Side chains at the interface of a minibinder and a DUF4468 protein

The target is a bacterial DUF4468 domain-containing protein: MKLFRIFLSLLLALPGACLAELANENLLQNMPDGYKVDFQTRQGNMLLKEMVPRAQTVKNWTEMLTTQIFLSMKNATPEQFQTRMEKSWLVACKDGGVASVTKGEENGYAFSIWLQTCPLNQSTGKPEVTFFKAIKGNDSFYLVQKAFKFDLGCPKMLQNNQFLSPKKWPYLPEQENVVLRFMISRIVTGTSS

The starting minibinder has 63 residues: MDDEDLTPKEIERMWAMAIASAFRKLNGETSADVFEKYAKLYNKADDDDDDDDDDLLDLFLDL

Computed backbone of the complex, before any changes:
């Protein structure tokens, strides 16, 4: 009976420590092709990672993926976060816009996906769009952001809602691809590495 | 007492940091610049012992 050796011990060695590793939540977010992590930090209970194309930096970028993990933030819902973020955005960006994309539950975790638009960023003179996914975990709150700066500082294009019209949003290939990538972001249980 | 529960002040701080991360993109700032600014404002607020959490967010957003 050779099961007594190492393999049986490993199977039976799912005690509290192994169960804690398997019970840990993991945000699954694929690194986009050609991206790098250019900044990461921990600010108290908030973990942040910023990713940009390899030829860019967090100081000079046209697109950026951000992940934030708010440890111990158990009582916030994706809808509460979305409402507060949208309110603050509309205060900070003149003629800004907001739009819900989808919400629901995935792997037992509530989530919301939405976007926010700024026709004229005051510091760059360029329009900006950011897509958000918020996910309520059991012990933490998760936020994923994908931001785009456009080369055209054309407020008429954004004011005419060509990129951001609810009727036109599902038909733009770039916007649809961003939504699909956020739809695959999710929390799973398992060991964090 | 449950160490897992955040106080209302800690929750407000986490909301402020989440919103600030999005807003740095609007202002052309880096996250390092924003968190340094936030740390200075937070330390000043602790000295004053003021309970107004909405003021911290307004100060951070320059509103």
């Amino acid at each position: 009976m050779k099961l007594f050796r190492i393999f049986l011990s490993l199977l039976l060695a799912l005690p509290g420590a192994c169960l804690a590793e398997l019970a840990n939540e993991n945000l699954l977010q694929n690194m986009p092709d050609g991206y790098k992590v250019d900044f990461q930090t921990r600010q108290g209970n908030m973990l942040l990672k910023e990713m940009v194309p390899r030829a860019q930096t967090v100081k000079n970028w046209t697109e950026m993926l951000t992940t934030q993990i708010f440890l111990s933030m158990k009582n916030a819902t994706p809808e509460q976060f979305q409402t507060r973020m949208e309110k603050s955005w509309l205060v900070a960006c003149k003629d800004g816009g907001v739009a819900s994309v989808t919400k629901g539950e995935e792997n037992g975790y509530a989530f919301s996906i939405w976007l926010q638009t700024c026709p004229l960023n005051q510091s760059t003179g360029k329009p900006e769009v950011t897509f958000f996914k918020a996910i309520k975990g059991n012990d933490s709150f998760y936020l994923v952001q994908k931001a785009f700066k456009f080369d055209l500082g054309c407020p008429k294009m954004l004011q005419n809602n060509q990129f951001l019209s609810p009727k036109k949003w599902p038909y733009l290939p770039e916007q649809e691809n961003v939504v699909l990538r956020f739809m695959i972001s999710r929390i799973v249980t398992g060991t964090s590495s | 007492m449950d160490d897992e529960d955040l106080t209302p002040k800690e929750i407000e701080r986490m909301w402020a940091m989440a919103i600030a991360s999005a807003f740095r993109k609007l202002n052309g700032e880096t996250s390092a610049d924003v968190f340094e600014k936030y740390a200075k404002l937070y330390n000043k607020a602790d000295d004053d012992d003021d309970d107004d959490d909405d003021d911290l967010l307004d100060l951070f957003l320059d509103l």

The binder's first helix lies between a helical stretch of the target, bearing Phe81, Met85 and Trp89, and strands bearing Phe70, Phe132 and the polar Glu50 and Gln145. Its second helix meets target Phe39, Gln43 and Met46. The structures are computed, so every binding effect is a prediction, not a measurement. Each step makes replacements in the incumbent, the best binder so far.

Step 1 combines Leu6Gly, Met14Leu and Ser31Arg. Leu6 and Met14 both touch target Met73, and Ser31 hydrogen-bonds to target Glu50. The variant's affinity is estimated to be lower than the incumbent's. No reliable bound arrangement emerges, so contacts cannot explain the loss.

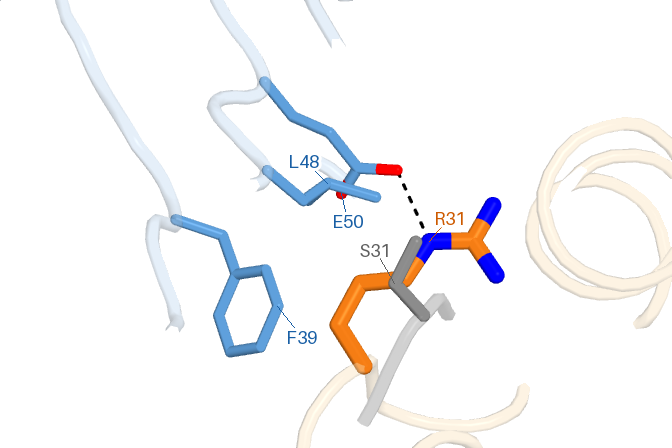
Ser31Arg, with the old side chain gray, the new one orange, and target Phe39, Leu48 and Glu50 blue. Only one of the repeated predictions is pictured each time, with dashes for its possible hydrogen bonds; the text goes by what most predictions agree on, which may be fewer bonds.

Step 2 makes Ala39Asn in the second helix, where alanine has no lasting target contact. For predicted binding, this is beneficial, and it is kept. Asn39 hydrogen-bonds to target Gln43, so the amide probably helps by reaching a polar partner that a methyl group cannot use.

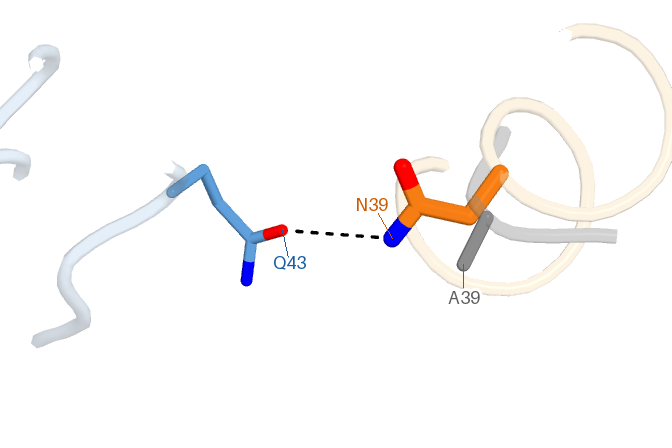
Ala39Asn beside target Gln43.

Step 3 pairs Met17Leu and Ala22Met in the first helix. Met17 rests on target Gln43 and Met46, and Ala22 on target Phe132. Against the incumbent, the pair is predicted to win by a wide margin, and both carry forward. Leu17 keeps its neighbors and adds a backbone hydrogen bond to target Gln68, while Met22 extends to target Met85, Ser88 and Trp89. Filling this largely nonpolar pocket plausibly helps, though neither replacement is tested alone.

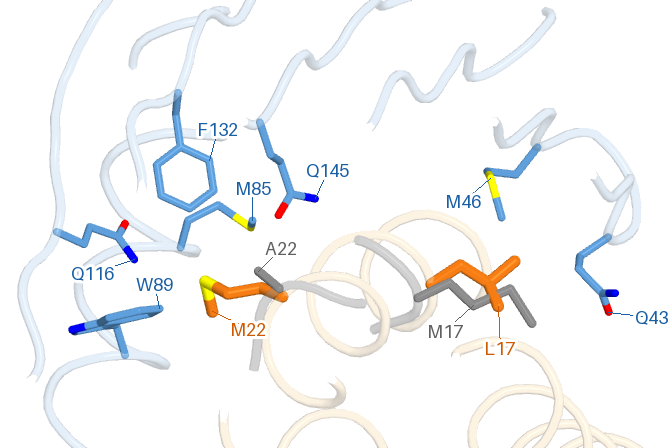
Ala22Met and Met17Leu among target Gln43, Met46, Met85, Trp89 and Phe132.

Step 4 tries Met14His and Met22Gln. Met14 lies against target Asn45, Phe70 and Met73, and Met22 occupies the pocket. Computed affinity is greatly diminished. His14 retains only Phe70, and Gln22 loses the pocket packing. Either polar group may be a poor match for these greasy surfaces.

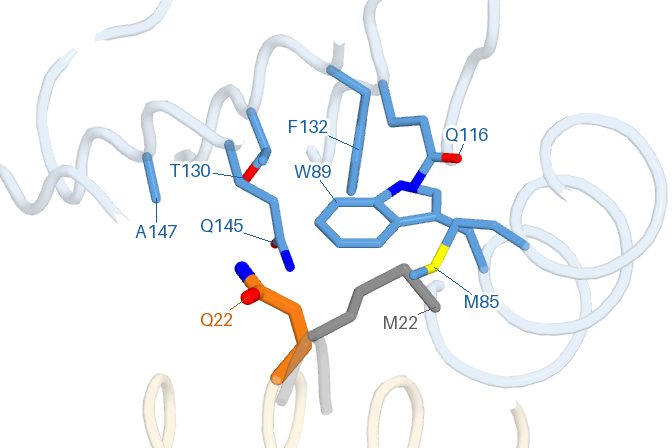
Met22Gln with target Met85, Trp89, Thr130, Phe132 and Gln145.

Step 5 is Lys25Arg. This first-helix lysine lies along target Trp61, Met64 and Ala147 and hydrogen-bonds to Thr66, Gln145 and, through its backbone, Asn121. Following the replacement, the binder is expected to bind far more weakly. Arginine gains a salt bridge to target Glu128 and a hydrogen bond to Thr130, but loses Met64, Thr66 and Asn121. Its broad tip may not fit where lysine's compact amine does.

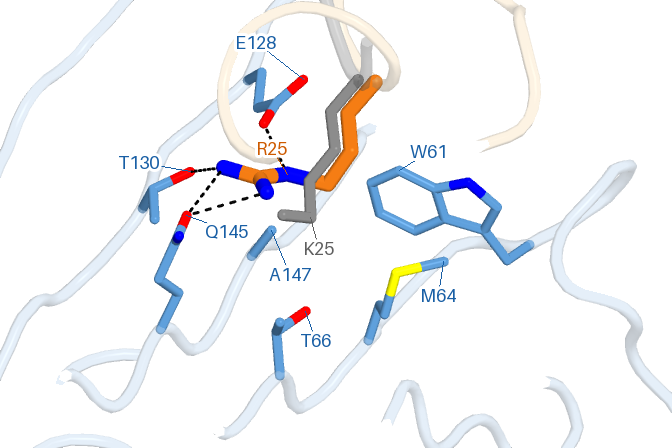
Lys25Arg among target Trp61, Met64, Thr66, Glu128 and Gln145.

Step 6 makes Ala16Thr, at a first-helix position with no regular target partner. Estimated affinity falls far below the incumbent's. Threonine finds no partner either, and binder Arg24 loses its hydrogen bond to the backbone of target Val58. The contacts explain little, though a beta-branched residue may suit the helix less well than alanine.

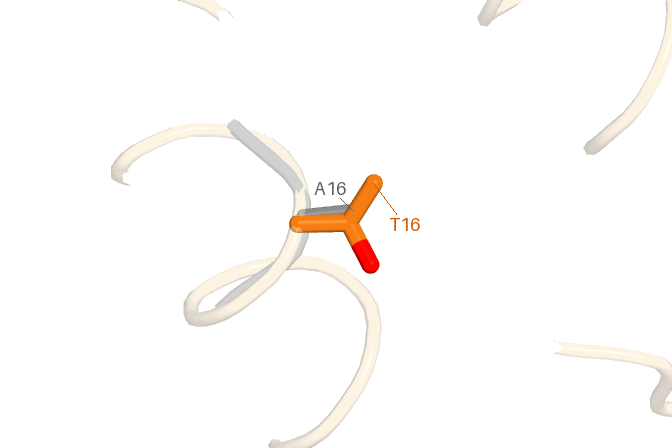
Ala16Thr, with no target residue near enough to draw.

Step 7 tests Arg13Phe, where the first-helix arginine grazes target Gln43 and Gly44. As far as modeled binding goes, it is neutral, and the incumbent stays. The ring makes no persistent contact, suggesting that this position contributes little.

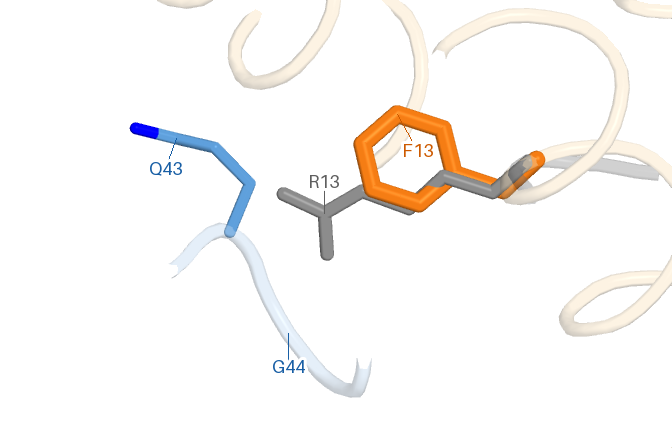
Arg13Phe near target Gln43 and Gly44.

Step 8 reverses a charge with Glu4Lys, in a loop that brushes target Ser72. It is predicted to tie with the incumbent and is not kept. Lysine also just brushes Ser72, so the charge here seems unimportant.

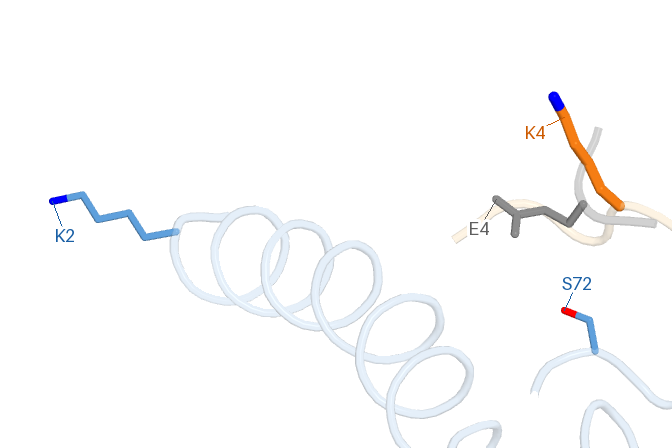
Glu4Lys near target Lys2 and Ser72.

Step 9 combines Pro8Asp, Lys25Arg and Leu26Met. Pro8 has no stable contact, Lys25 holds its hydrogen-bond network, and Leu26 sits against target Trp89 and Cys118. Predicted affinity is sharply diminished. Asp8 stays unengaged and Met26 adds target Asn121, but Arg25 again trades target Thr66 for Glu128 and Thr130. Given step 5, arginine is the likely cause.

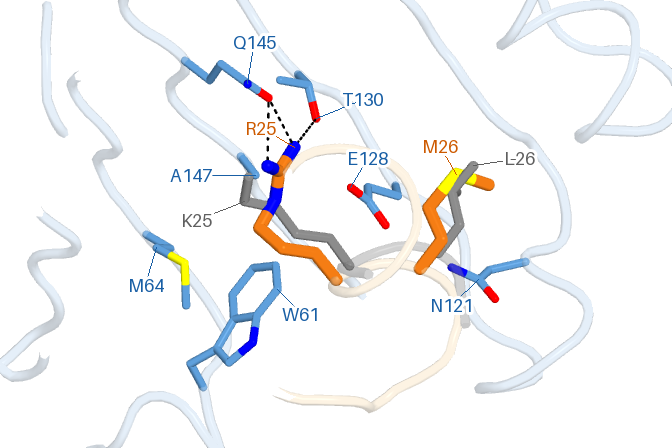
Lys25Arg and Leu26Met with target Trp61, Asn121, Glu128 and Thr130.

Step 10 makes Met22Ser in the pocket lined by target Met85, Trp89 and Phe132. Afterward, the binder is predicted to bind more weakly. Serine hydrogen-bonds to target Gln145, which apparently fails to repay the lost nonpolar packing.

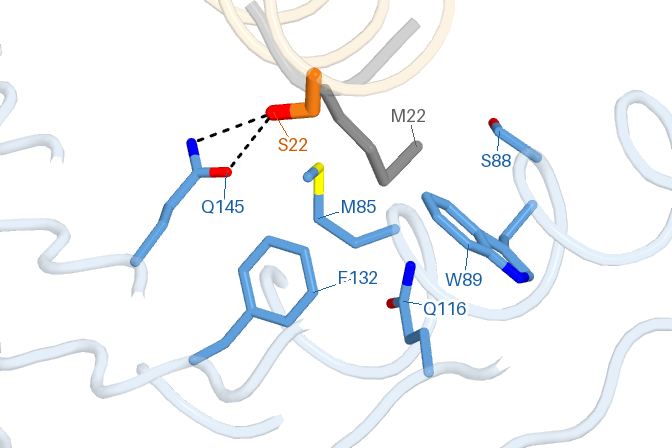
Met22Ser among target Met85, Trp89, Phe132 and Gln145.

Step 11 pairs Asn27Gln with Asn39Thr. Asn27 skims target Ser123, and Asn39 bonds to target Gln43. The variant's affinity is estimated to be much lower than the incumbent's. Gln27 makes only glancing contacts, and Thr39 lacks the hydrogen bond. That loss probably contributes, but the two effects cannot be separated.

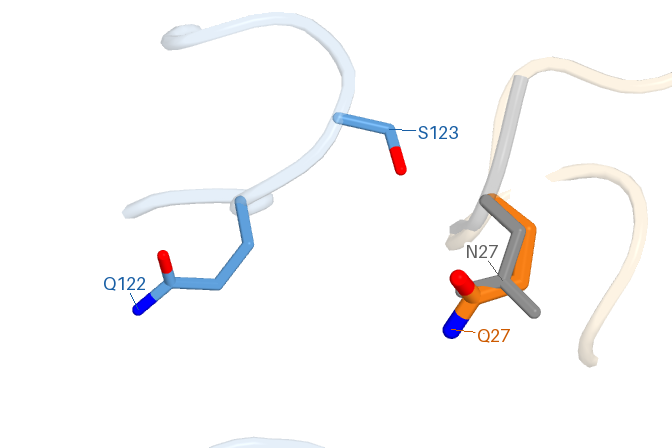
Asn27Gln beside target Gln122 and Ser123.

Step 12 tries Ile11Lys and Arg13Leu. Ile11 lightly touches target Met73, as Arg13 does target Gln43 and Gly44. For computed binding, the pair is neutral and is set aside. Lys11 settles against Met73, Leu13 stays free, and binder Asp5 engages target Lys74 and Asn75. Binder Ala18 leaves target Phe70, perhaps offsetting these gains.

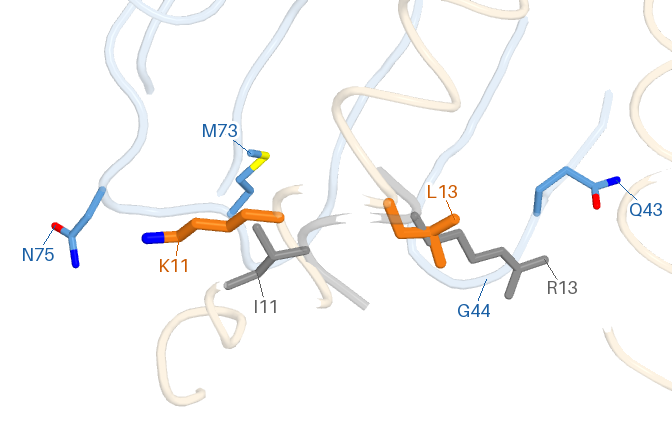
Ile11Lys and Arg13Leu with target Gln43, Gly44, Met73 and Asn75.

Step 13 combines Leu17Thr, Met22Leu and Lys25Met, changing the leucine on target Gln43 and Met46, the pocket methionine and the networked lysine. The trio is expected to lose heavily to the incumbent. Thr17 keeps only Met46, while Leu22 preserves most pocket contacts. Met25 no longer hydrogen-bonds to target Thr66 or Gln145, a plausible cost, though not an isolated one.

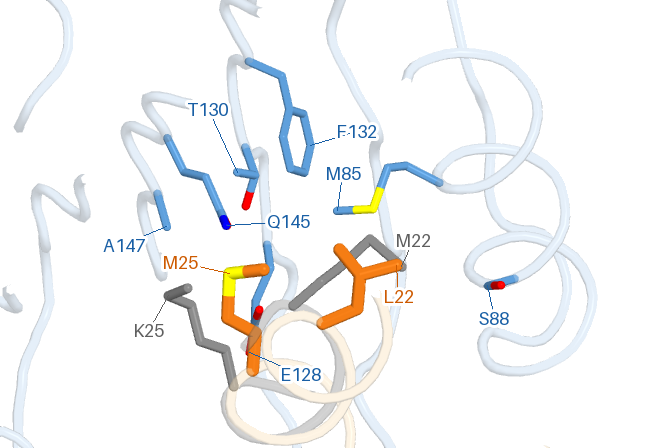
Lys25Met and Met22Leu among target Met85, Thr130, Phe132 and Gln145.

Step 14 makes Ile11Thr, Phe23Ile and Asp51Pro. Ile11 grazes target Met73, Phe23 rests on target Ser88 and Ala92, and loop residue Asp51 has no lasting contact. Predicted affinity improves, and all three join the incumbent. The new residues hardly touch the target, but binder Asp53 gains a salt bridge to target Arg84, and binder Met14 and Ala18 reach target Met46 and Met85, respectively. The benefit may be indirect, and no single replacement can claim it.

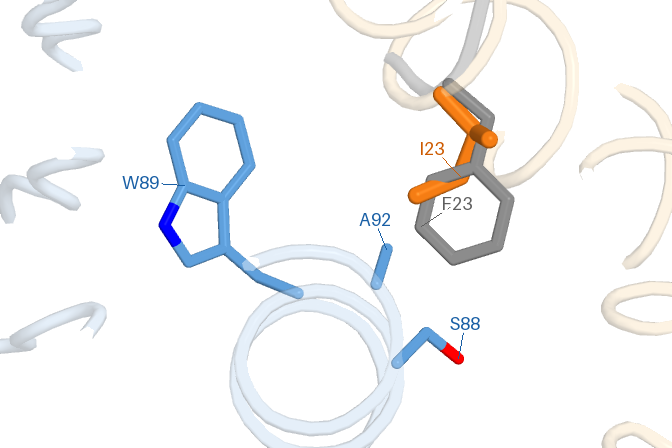
Phe23Ile beside target Ser88, Trp89 and Ala92.

Step 15 combines Met14Leu, Ile19Val and Phe35Ile. Met14 touches target Asn45, Met46, Phe70 and Met73, Ile19 meets target Ser88, and Phe35 covers target Thr41, Gln43, Met46 and Leu48. Following these replacements, modeled binding is weaker. Val19 keeps Ser88, but Leu14 loses Met46 and Ile35 retains only Gln43. Thinner packing overall may be responsible.

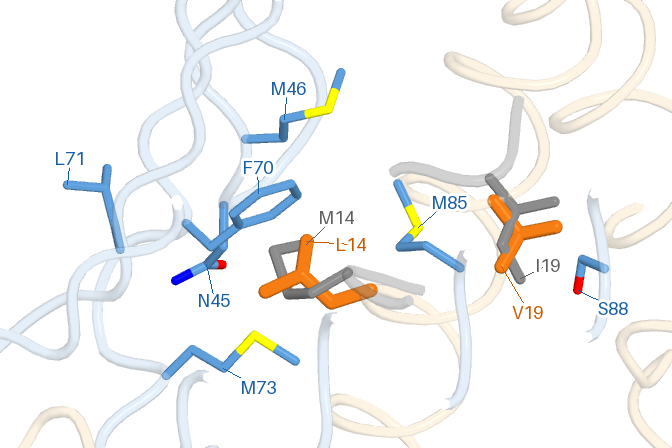
Met14Leu and Ile19Val with target Met46, Phe70, Met73 and Ser88.

Step 16 tries Glu4Tyr, Ala32Tyr and Phe35Ile. Glu4 skims target Ser72, Ala32 touches target Phe39, and Phe35 covers the patch around target Met46. Estimated affinity is close to that of the incumbent, which stays. Tyr4 remains peripheral, Tyr32 lies on Phe39, and Ile35 again holds only target Gln43. Either the Phe35 ring is dispensable or the tyrosines compensate.

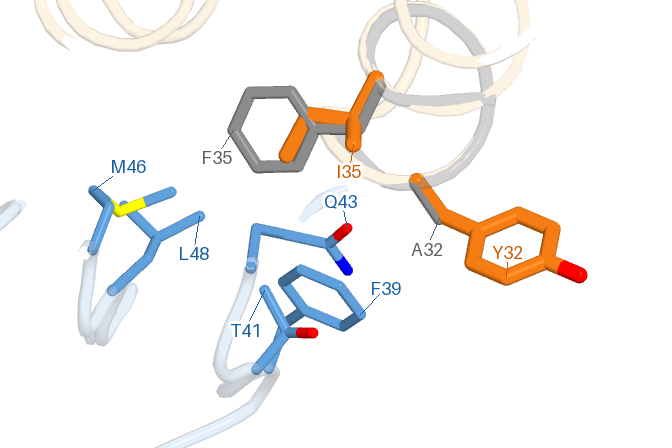
Phe35Ile and Ala32Tyr against target Phe39, Thr41, Gln43, Met46 and Leu48.

Step 17 combines Trp15Ile, Lys25Arg and Leu26Met. Trp15 spans target Met73, Ala76, Gln80, Phe81 and Arg84, Lys25 holds its network, and Leu26 meets target Trp89 and Cys118. For predicted binding, the combination is detrimental. Ile15 keeps only Phe81 and Arg84, Met26 adds target Glu128, and Arg25 pairs with target Glu50 but again misses Thr66. Both the lost indole surface and the arginine may contribute.

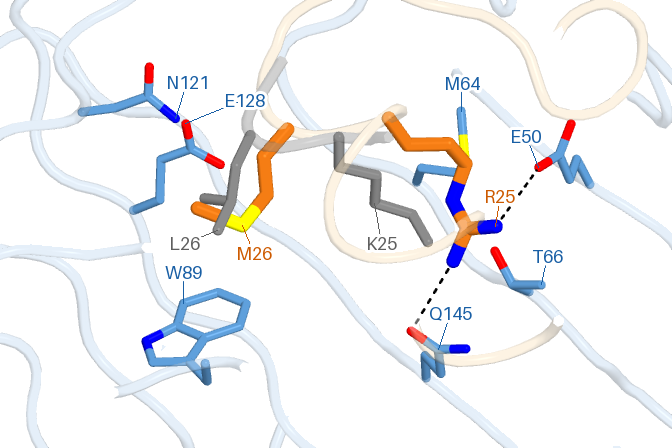
Lys25Arg and Leu26Met among target Glu50, Thr66, Trp89 and Glu128.

The best design carries Ile11Thr, Met17Leu, Ala22Met, Phe23Ile, Ala39Asn and Asp51Pro. It is predicted to bind far better than the start, with a confidently modeled interface: MDDEDLTPKETERMWALAIASMIRKLNGETSADVFEKYNKLYNKADDDDDPDDDDLLDLFLDL

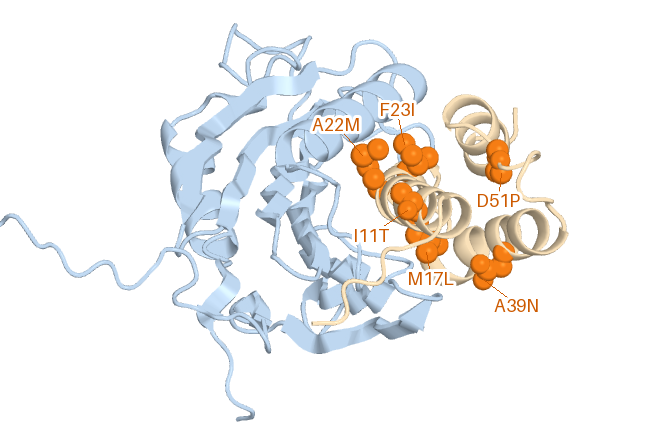
The final complex, with the target pale blue, the binder pale orange and the changed side chains as orange spheres.

The predictions favor a binder whose first helix carries the interface, with methionine at 22 in the target's Met85, Trp89 and Phe132 pocket and lysine at 25 reaching target Thr66 and Gln145. They also favor asparagine at 39 to meet target Gln43, and alanine over threonine at 16. Large nonpolar residues at binder positions 14, 15, 17 and 26 appear useful, though they are changed only in combinations. The best model also pairs binder Arg24 with target Glu50, and binder Glu12 and Asp53 with target Arg84. Binder positions 4 and 13 seem tolerant. The predictions argue against polar residues at 22, against arginine and possibly methionine at 25, and against trimming several packing residues at once.